Designing a minibinder for a DUF6950 family protein from Sphingomonas

Target sequence: MTALGEFLRNAALDRSPWNCSTMPADWCMSLGFPDFAAQWRGIVDPAECEAAPAEAGGLAILWARGIADGLDEATAPFMPGDIGVISLYGFEGGGIYTGDKWALRRPRGVVCSQIPDSAIIAAWRPWAR

Starting binder: SKEEEKENKAVLNLVDIAIEYPDEPKLGYKIIDKLIEKMKEAGKDKLVKKVKEKVKKFLLENQ

Structure prediction before any mutation:
């Protein structure tokens, strides 16, 4: 089992409070990178969790601000372990690319879905050193 | 097409995420309403029908 596979297996069992940035940020931290979501990861009330993306002008802008130049940017074709912002018909969410599908956090676990590359509006590659 | 199938599956999975907001159902419904609006603007009428059917089924099962 890969490190990503083990991480996602554990994430699927996790019932801790979350927002759409926490799982991708935890993944980056597991690889030794700083928490790019440090300033908003504590906003986990469903009524309030959209406030930080809305203030920033979108989830992709929020992530770019938190990441700054700490992670290399990625474009298609993606590689397993890439993190990215999915935007599709007004929905925005954070995910981790698994090599075929994108893993997204949901209230009770993780869902993996194929996502068109055109719906990935921003992505980064947290390479382990 | 293959890209259209990916998009359809992605939309249905995103709806699952939105309708499962256990403490703030209004937030989930706002997300779904916006998604339906944008899909209608893009001419995705078959997909809109599928999304509406999924939401209806969820509401009936969780009355």

All structures here are computed, and every binding outcome is a prediction drawn from their interfaces, not a measurement.

Problem. The starting binder is our working design. In its first helix, Ala10 grazes the target's Leu88 and Ser113 through Pro116; in its second, Leu35 rests on target Tyr89. Are Ala10Pro and Leu35Arg together predicted to weaken or strengthen binding?

Solution. They weaken predicted binding greatly, leaving no reliable bound structure. Proline may disrupt the helix, and arginine brings charge to a hydrophobic contact, so either could be responsible.

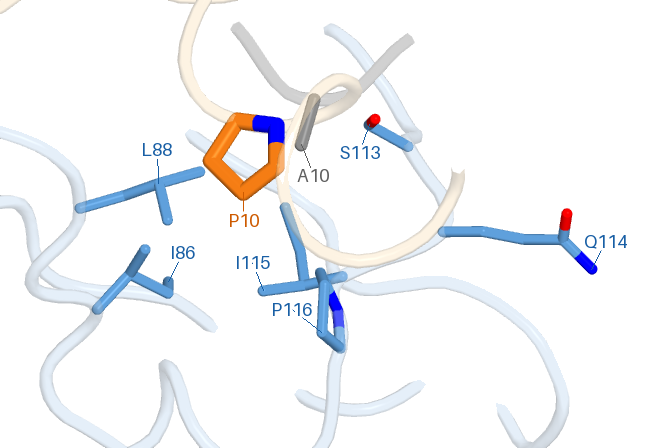
Ala10Pro, overlaid on the earlier pose near target Leu88 and Ile115, with the old side chain gray, the new one orange and target residues blue. These views use one predicted model apiece and draw its polar contacts as dashes; the text counts only contacts that most of the models share.

Problem. Binder Lys6, in the first helix, lies against target Gln114 and Pro116. We need predicted binding at least as good as the working design's. Does Lys6Ile clear that bar?

Solution. Yes, and surpasses it. Isoleucine keeps those contacts and adds target Ile115, probably because a branched, nonpolar side chain suits this patch better than a flexible, charged one. Lys6Ile joins the working design.

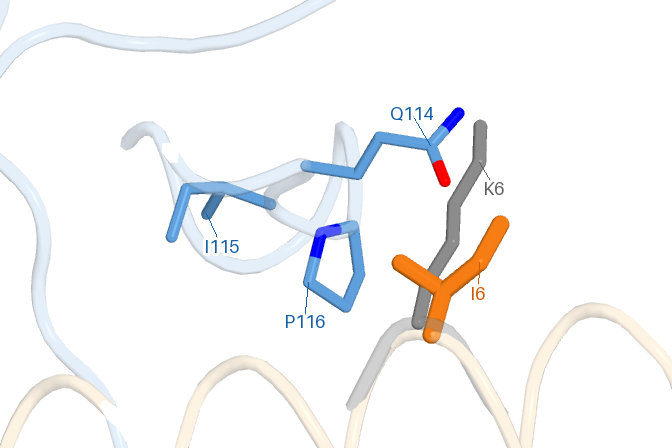
Lys6Ile beside target Gln114, Ile115 and Pro116.

Problem. The binder's first-helix Leu14 touches target Leu88 and Phe91, while second-helix Leu27 and Met39 touch target Pro46 and Tyr89, respectively. Would you expect Leu14Tyr, Leu27His and Met39Trp to loosen its hold?

Solution. Yes, the predicted hold loosens sharply, and no dependable pose emerges. These rings may crowd spaces that held slimmer side chains, but their effects cannot be separated.

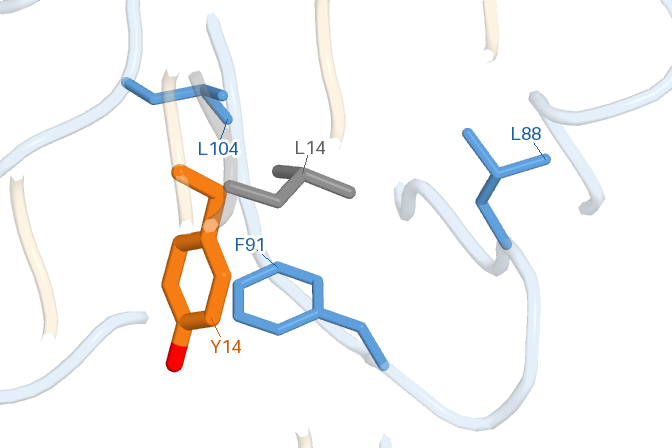
Leu14Tyr, overlaid on the earlier pose near target Leu88, Phe91 and Leu104.

Problem. Binder Ala10 lies just within reach of target Leu88 and Ile115, and second-helix Lys38 leans on target Tyr89. Do Ala10Asp and Lys38Arg weaken or strengthen modelled binding?

Solution. They weaken it severely, and the binder cannot be placed with confidence. Arginine preserves lysine's charge, so the likelier cause is aspartate, which favors helices poorly and puts a charge among nonpolar neighbors.

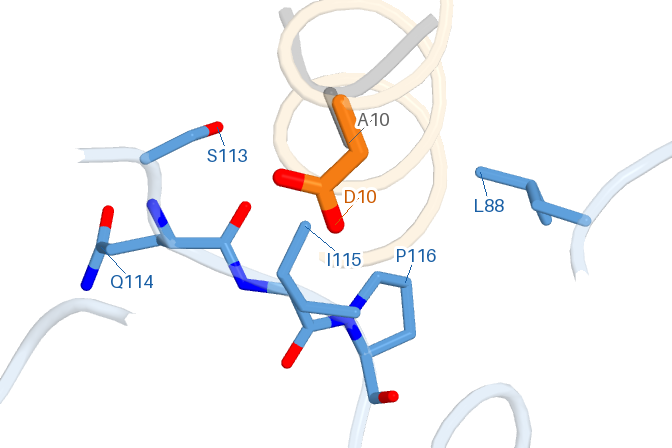
Ala10Asp, overlaid on the earlier pose near target Leu88, Ser113 and Ile115.

Problem. Along the binder's first helix, Leu14 meets target Leu88 and Phe91, and Ile17 meets target Leu104 and Val111. With Leu14Ile and Ile17Met, does predicted binding at least equal the working design's?

Solution. Yes, it exceeds it. Ile14 keeps Phe91 but leaves Leu88; Met17 keeps Val111 and trades Leu104 for Phe91 and Arg106. The pair may fit this largely hydrophobic strand surface better, though neither replacement earns the credit alone. Both carry forward.

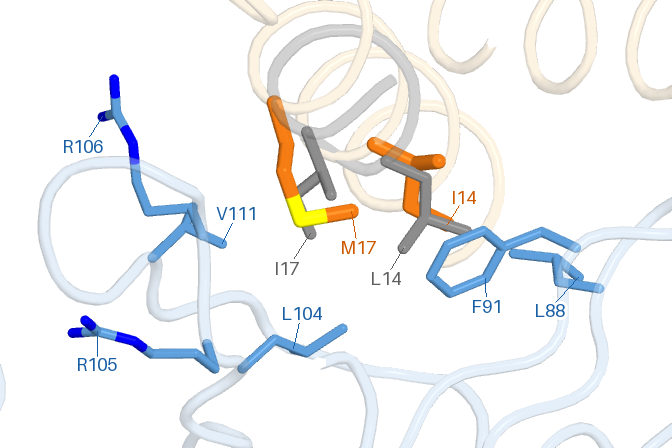
Leu14Ile and Ile17Met near target Leu88, Phe91, Leu104, Arg106 and Val111.

Problem. Binder Ile14 now sits against target Phe91. Would you expect Ile14Met to loosen the hold?

Solution. Yes, the computed hold is much looser. Met14 touches both Leu88 and Phe91, while binder Lys34 loses target Gly90. The contacts do not readily explain so large a drop; perhaps this site prefers the compact branching of leucine or isoleucine to a long, flexible chain.

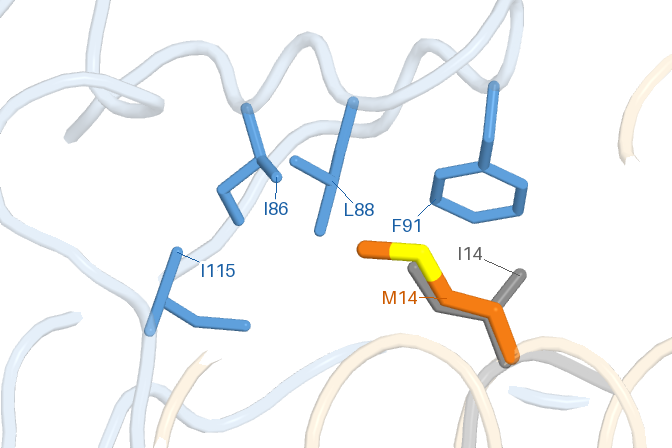
Ile14Met near target Leu88, Phe91 and Ile115.

Problem. Binder Met17 touches target Phe91, Arg106 and Val111. Pro25, in the following loop, has no consistent partner, and Leu27 touches target Pro46. Do Met17Ile, Pro25Ser and Leu27Tyr weaken or strengthen predicted binding?

Solution. They strengthen it. Ile17 lies on Leu104, Arg106 and Val111, Ser25 reaches Pro46, and Tyr27 spans target Pro46, Cys49 and Glu50. Elsewhere, binder Asn13, Ile14 and Glu20 gain target Val111, Leu88 and Pro107, respectively, while binder Glu24 leaves Pro46. Broader coverage by the ring and a more pliable loop could both help. All three replacements enter the working design.

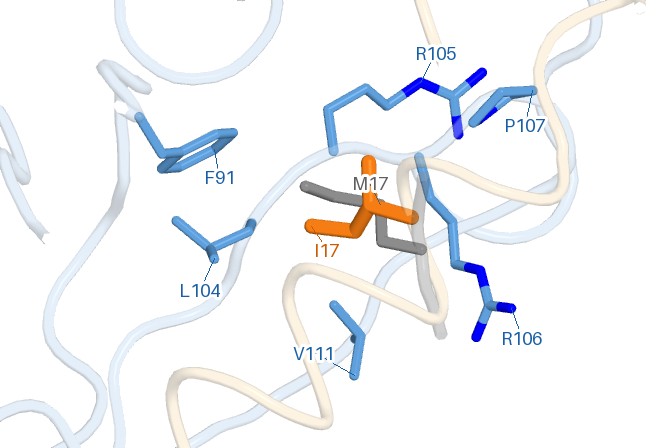
Met17Ile near target Leu104, Arg106 and Val111.

Problem. Binder Glu20, late in the first helix, lies against target Arg106 and Pro107, forms a salt bridge with Arg106 and hydrogen-bonds to the Arg108 backbone. Binder Leu35 rests on target Tyr89. Does a variant with Glu20His and Leu35Asn meet the working design's standard for predicted binding?

Solution. No, it falls far short. His20 hydrogen-bonds to Arg106 but loses the salt bridge and backbone bond. Asn35 touches target Tyr89 through Phe91 and bonds to the Gly90 backbone. Binder Asp16 now pairs with Arg106, but binder Ile14, Tyr21 and Lys34 lose contacts. The new interactions apparently cannot make up for the old arrangement.

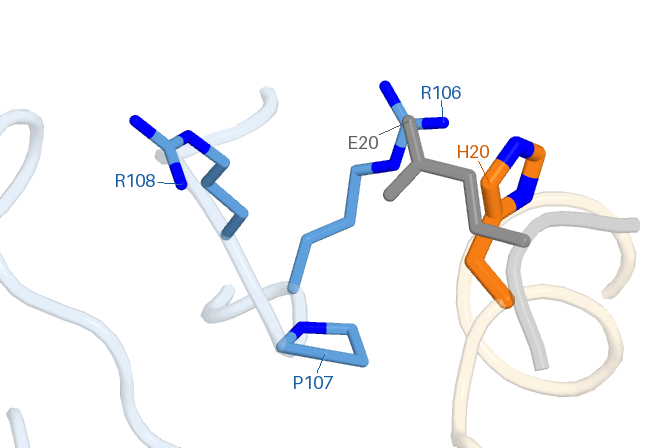
Glu20His beside target Arg106, Pro107 and Arg108.

Problem. Binder Ile19, in the first helix, makes no lasting target contact, while Met39 touches target Tyr89. Would you expect Ile19Leu and Met39Ala to loosen the hold?

Solution. No, the predicted hold is about the same. Leu19 stays off the target, and even alanine at 39 reaches Tyr89. Binder Leu47 gains Tyr89 as Asn13 loses target Val111. Methionine's length seems dispensable here, but without a gain the working design stays unchanged.

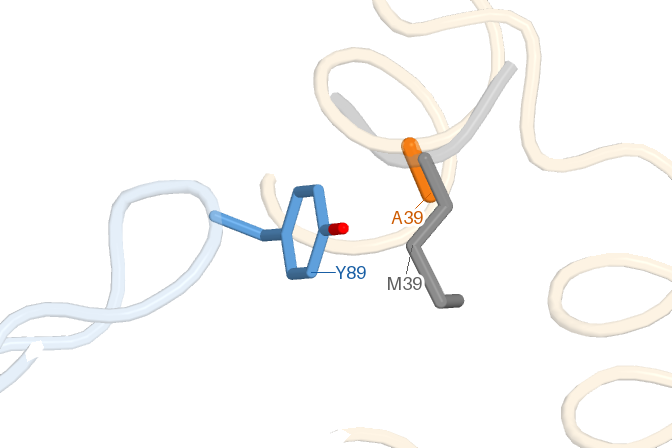
Met39Ala beside target Tyr89.

Problem. Binder Glu41, in the second helix, has no regular partner on the target. Is Glu41Lys predicted to weaken or strengthen binding?

Solution. Neither; it holds roughly steady, and the replacement is not kept. Lys41 also stays clear of the target, which probably explains why reversing the charge matters little, although binder Asn13 and Lys44 lose target Val111 and Tyr89, respectively.

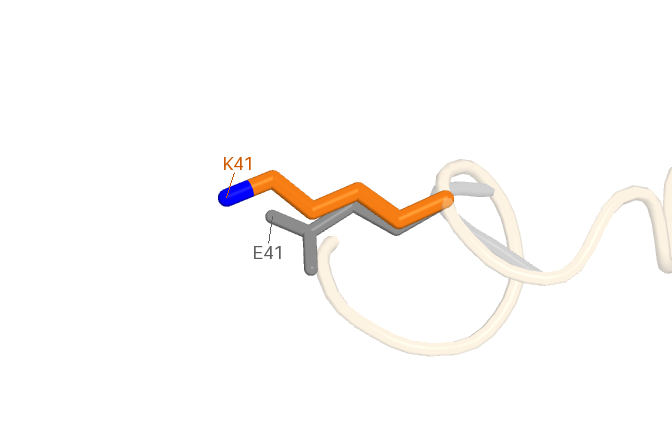
Glu41Lys, with no target residue near enough to draw.

Problem. Binder Tyr27 covers target Pro46, Cys49 and Glu50, and Lys44, in the loop after the second helix, touches target Tyr89. With Tyr27Phe and Lys44Pro, is predicted binding at least as good as the working design's?

Solution. No, it is far worse. Phe27 retains tyrosine's contacts, whereas Pro44 only brushes Tyr89. Proline may distort the loop, though the missing hydroxyl at 27 could also matter.

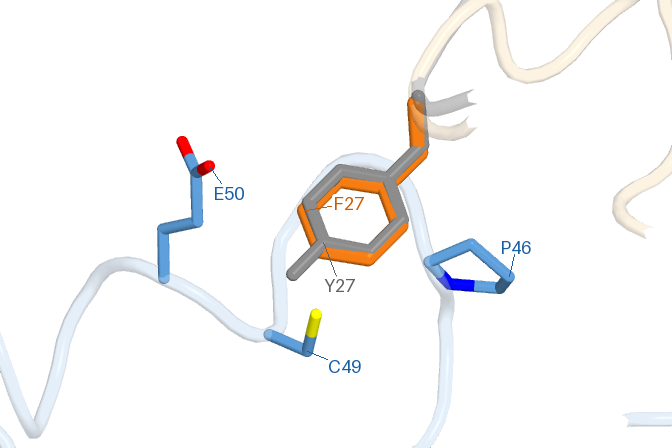
Tyr27Phe beside target Pro46, Cys49 and Glu50.

Problem. Binder Glu3, near the start of the first helix, skims target Pro116 and Ser118, and Lys44 lies on target Tyr89. Would you expect Glu3Lys and Lys44Tyr to loosen the hold?

Solution. Yes, the modelled hold loosens considerably. Lys3 still skims the same residues and Tyr44 still meets Tyr89, so the contacts leave this loss unexplained.

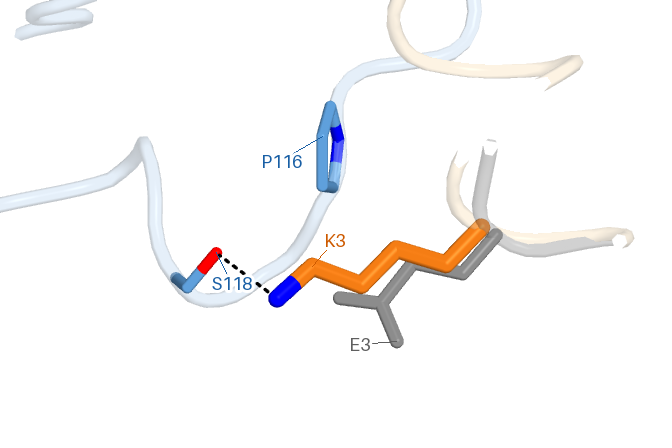
Glu3Lys near target Pro116 and Ser118.

Problem. Binder Leu60, in the third helix, has no persistent target contact. Does Leu60Glu weaken or strengthen computed binding?

Solution. Neither; it is essentially level. Glu60 is also off the interface, so its charge presumably has little to act on. The working design keeps leucine.

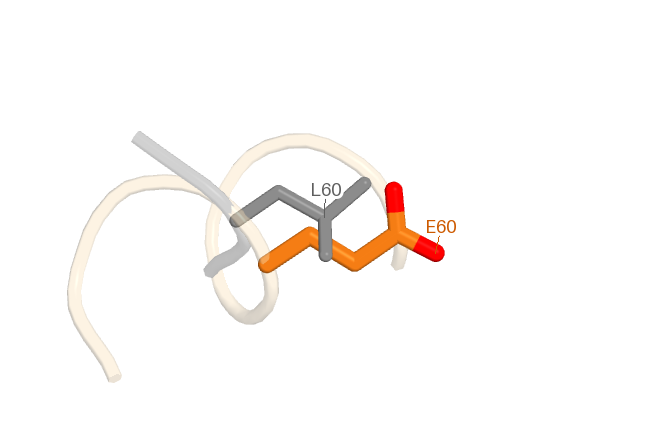
Leu60Glu, with no target residue close enough to show.

Problem. Binder Glu20 bonds to target Arg106 and Arg108, while Lys38 and Lys44 flank target Tyr89. Do Glu20Gln, Lys38Trp and Lys44Met together clear the bar set by the working design's predicted binding?

Solution. No, they miss it widely. Gln20 still touches Arg106 and Pro107 but makes neither the salt bridge nor the backbone bond. Trp38 and Met44 keep Tyr89, and Trp38 adds target Gly90. Losing the negative charge is a plausible cause, though removing the lysines may contribute.

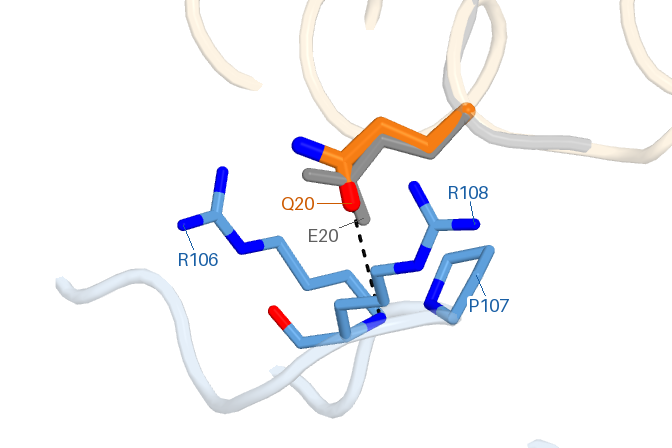
Glu20Gln beside target Arg106, Pro107 and Arg108.

Problem. The binder's first-helix Glu7 hydrogen-bonds to target Tyr89, Glu20 pairs with target Arg106, and second-helix Ala42 grazes Tyr89. Would you expect Glu7Ile, Glu20Tyr and Ala42Glu to loosen the hold?

Solution. Yes, the predicted hold is far looser, with no trustworthy bound arrangement. Isoleucine cannot make Glu7's hydrogen bond and tyrosine cannot form a salt bridge with arginine, so polar anchors probably go together. The new charge at 42 may add to the cost.

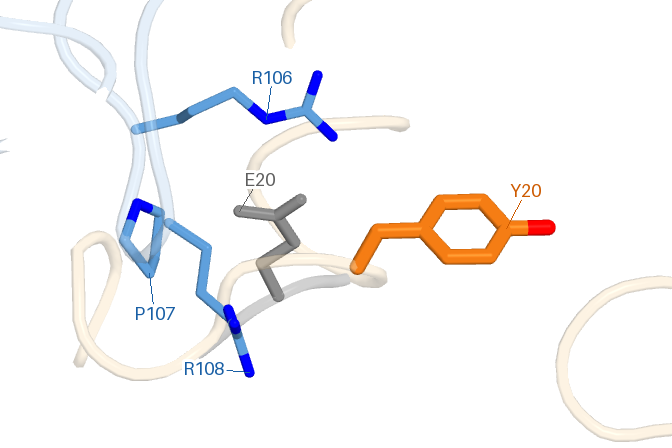
Glu20Tyr, overlaid on the earlier pose near target Arg106, Pro107 and Arg108.

Problem. Binder Lys9, in the first helix, just reaches target Ser113, and Lys38 rests on target Tyr89. Do Lys9Glu and Lys38Arg weaken or strengthen predicted binding?

Solution. Neither; it changes little, and they are not adopted. Glu9 forms a salt bridge with target Lys101 and a hydrogen bond to the Gln114 backbone, Arg38 adds target Gly90, and binder Ala10 settles onto target Ile115. The new polar bonds may merely replace bonds to water. Arginine's acceptability here also points toward Ala10Asp as the trouble in the fourth round.

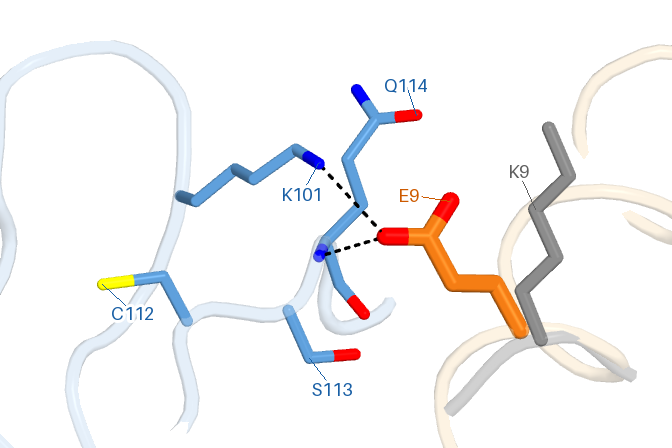
Lys9Glu near target Lys101, Ser113 and Gln114.

Problem. Binder Ile6 covers target Gln114 through Pro116, Glu20 pairs with target Arg106, and Lys38 touches target Tyr89. Can a variant with Ile6Val, Glu20Met and Lys38Leu at least match the working design's predicted binding?

Solution. No, it falls well below, and its pose is too uncertain to read. Methionine removes the charge facing Arg106, a likely cost, but the shorter valine and uncharged leucine may share the blame.

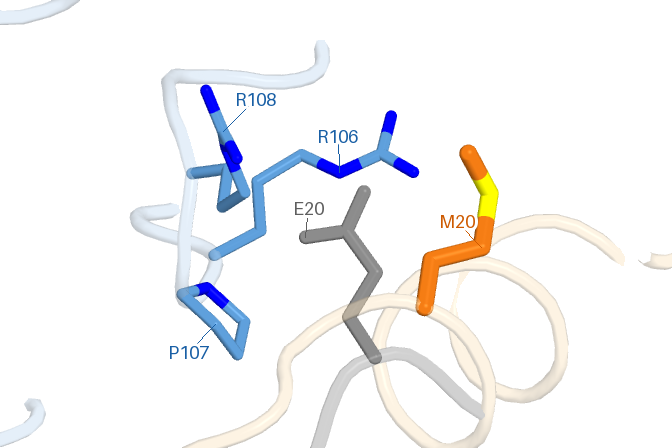
Glu20Met, overlaid on the earlier pose near target Arg106, Pro107 and Arg108.

Problem. Binder Val11, in the first helix, nestles against target Leu88 and Tyr89, and Leu35 also meets Tyr89. Would you expect Val11Thr and Leu35Tyr to loosen the hold?

Solution. Yes, the predicted hold slackens greatly. Thr11 makes only glancing contact, and Tyr35 moves to target Gly90 and Phe91. Binder Leu47 gains Tyr89, but Glu20 loses its bond to the Arg108 backbone and Lys34 loses Gly90. Added polarity and bulk probably unsettle the fit around Tyr89.

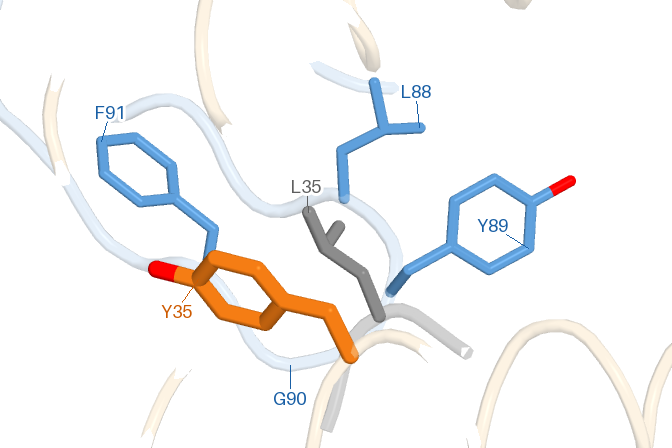
Leu35Tyr near target Leu88, Tyr89, Gly90 and Phe91.

The best design overall comes from the seventh round and carries Lys6Ile, Leu14Ile, Pro25Ser and Leu27Tyr, with position 17 back at isoleucine. It has a confidently modelled interface and is predicted to bind far better than the starting binder.

Final binder: SKEEEIENKAVLNIVDIAIEYPDESKYGYKIIDKLIEKMKEAGKDKLVKKVKEKVKKFLLENQ

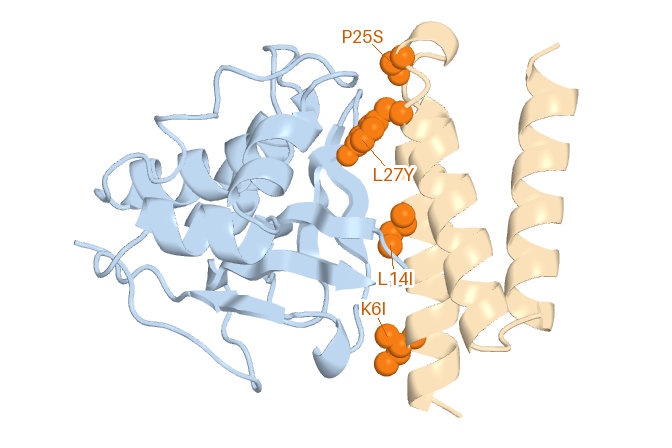
The whole final complex, with the target pale blue, the binder pale orange and side chains that differ from the start as orange spheres.

The predictions favor a hydrophobic face on the binder's first helix: Ile6 against target Gln114 through Pro116, Val11 and Ile14 against target Leu88, Tyr89 and Phe91, and Ile17 against target Leu104 and Val111, with a small alanine at 10. Polar anchors accompany this face, with binder Glu7 bonding to Tyr89, Asn13 to Ser113, and Glu20 to Arg106 and the Arg108 backbone. Binder Ser25 and Tyr27 cover the patch around target Pro46, while Leu35, Lys38 and Lys44 surround Tyr89. Arginine at 38, alanine at 39 and charge changes at 41 and 60 appear tolerated.

The predictions most directly disfavor methionine at 14. They also argue against proline or aspartate at 10, removing the negative charge at 20, and replacing Leu35 or Lys44, although those replacements were tried only alongside others.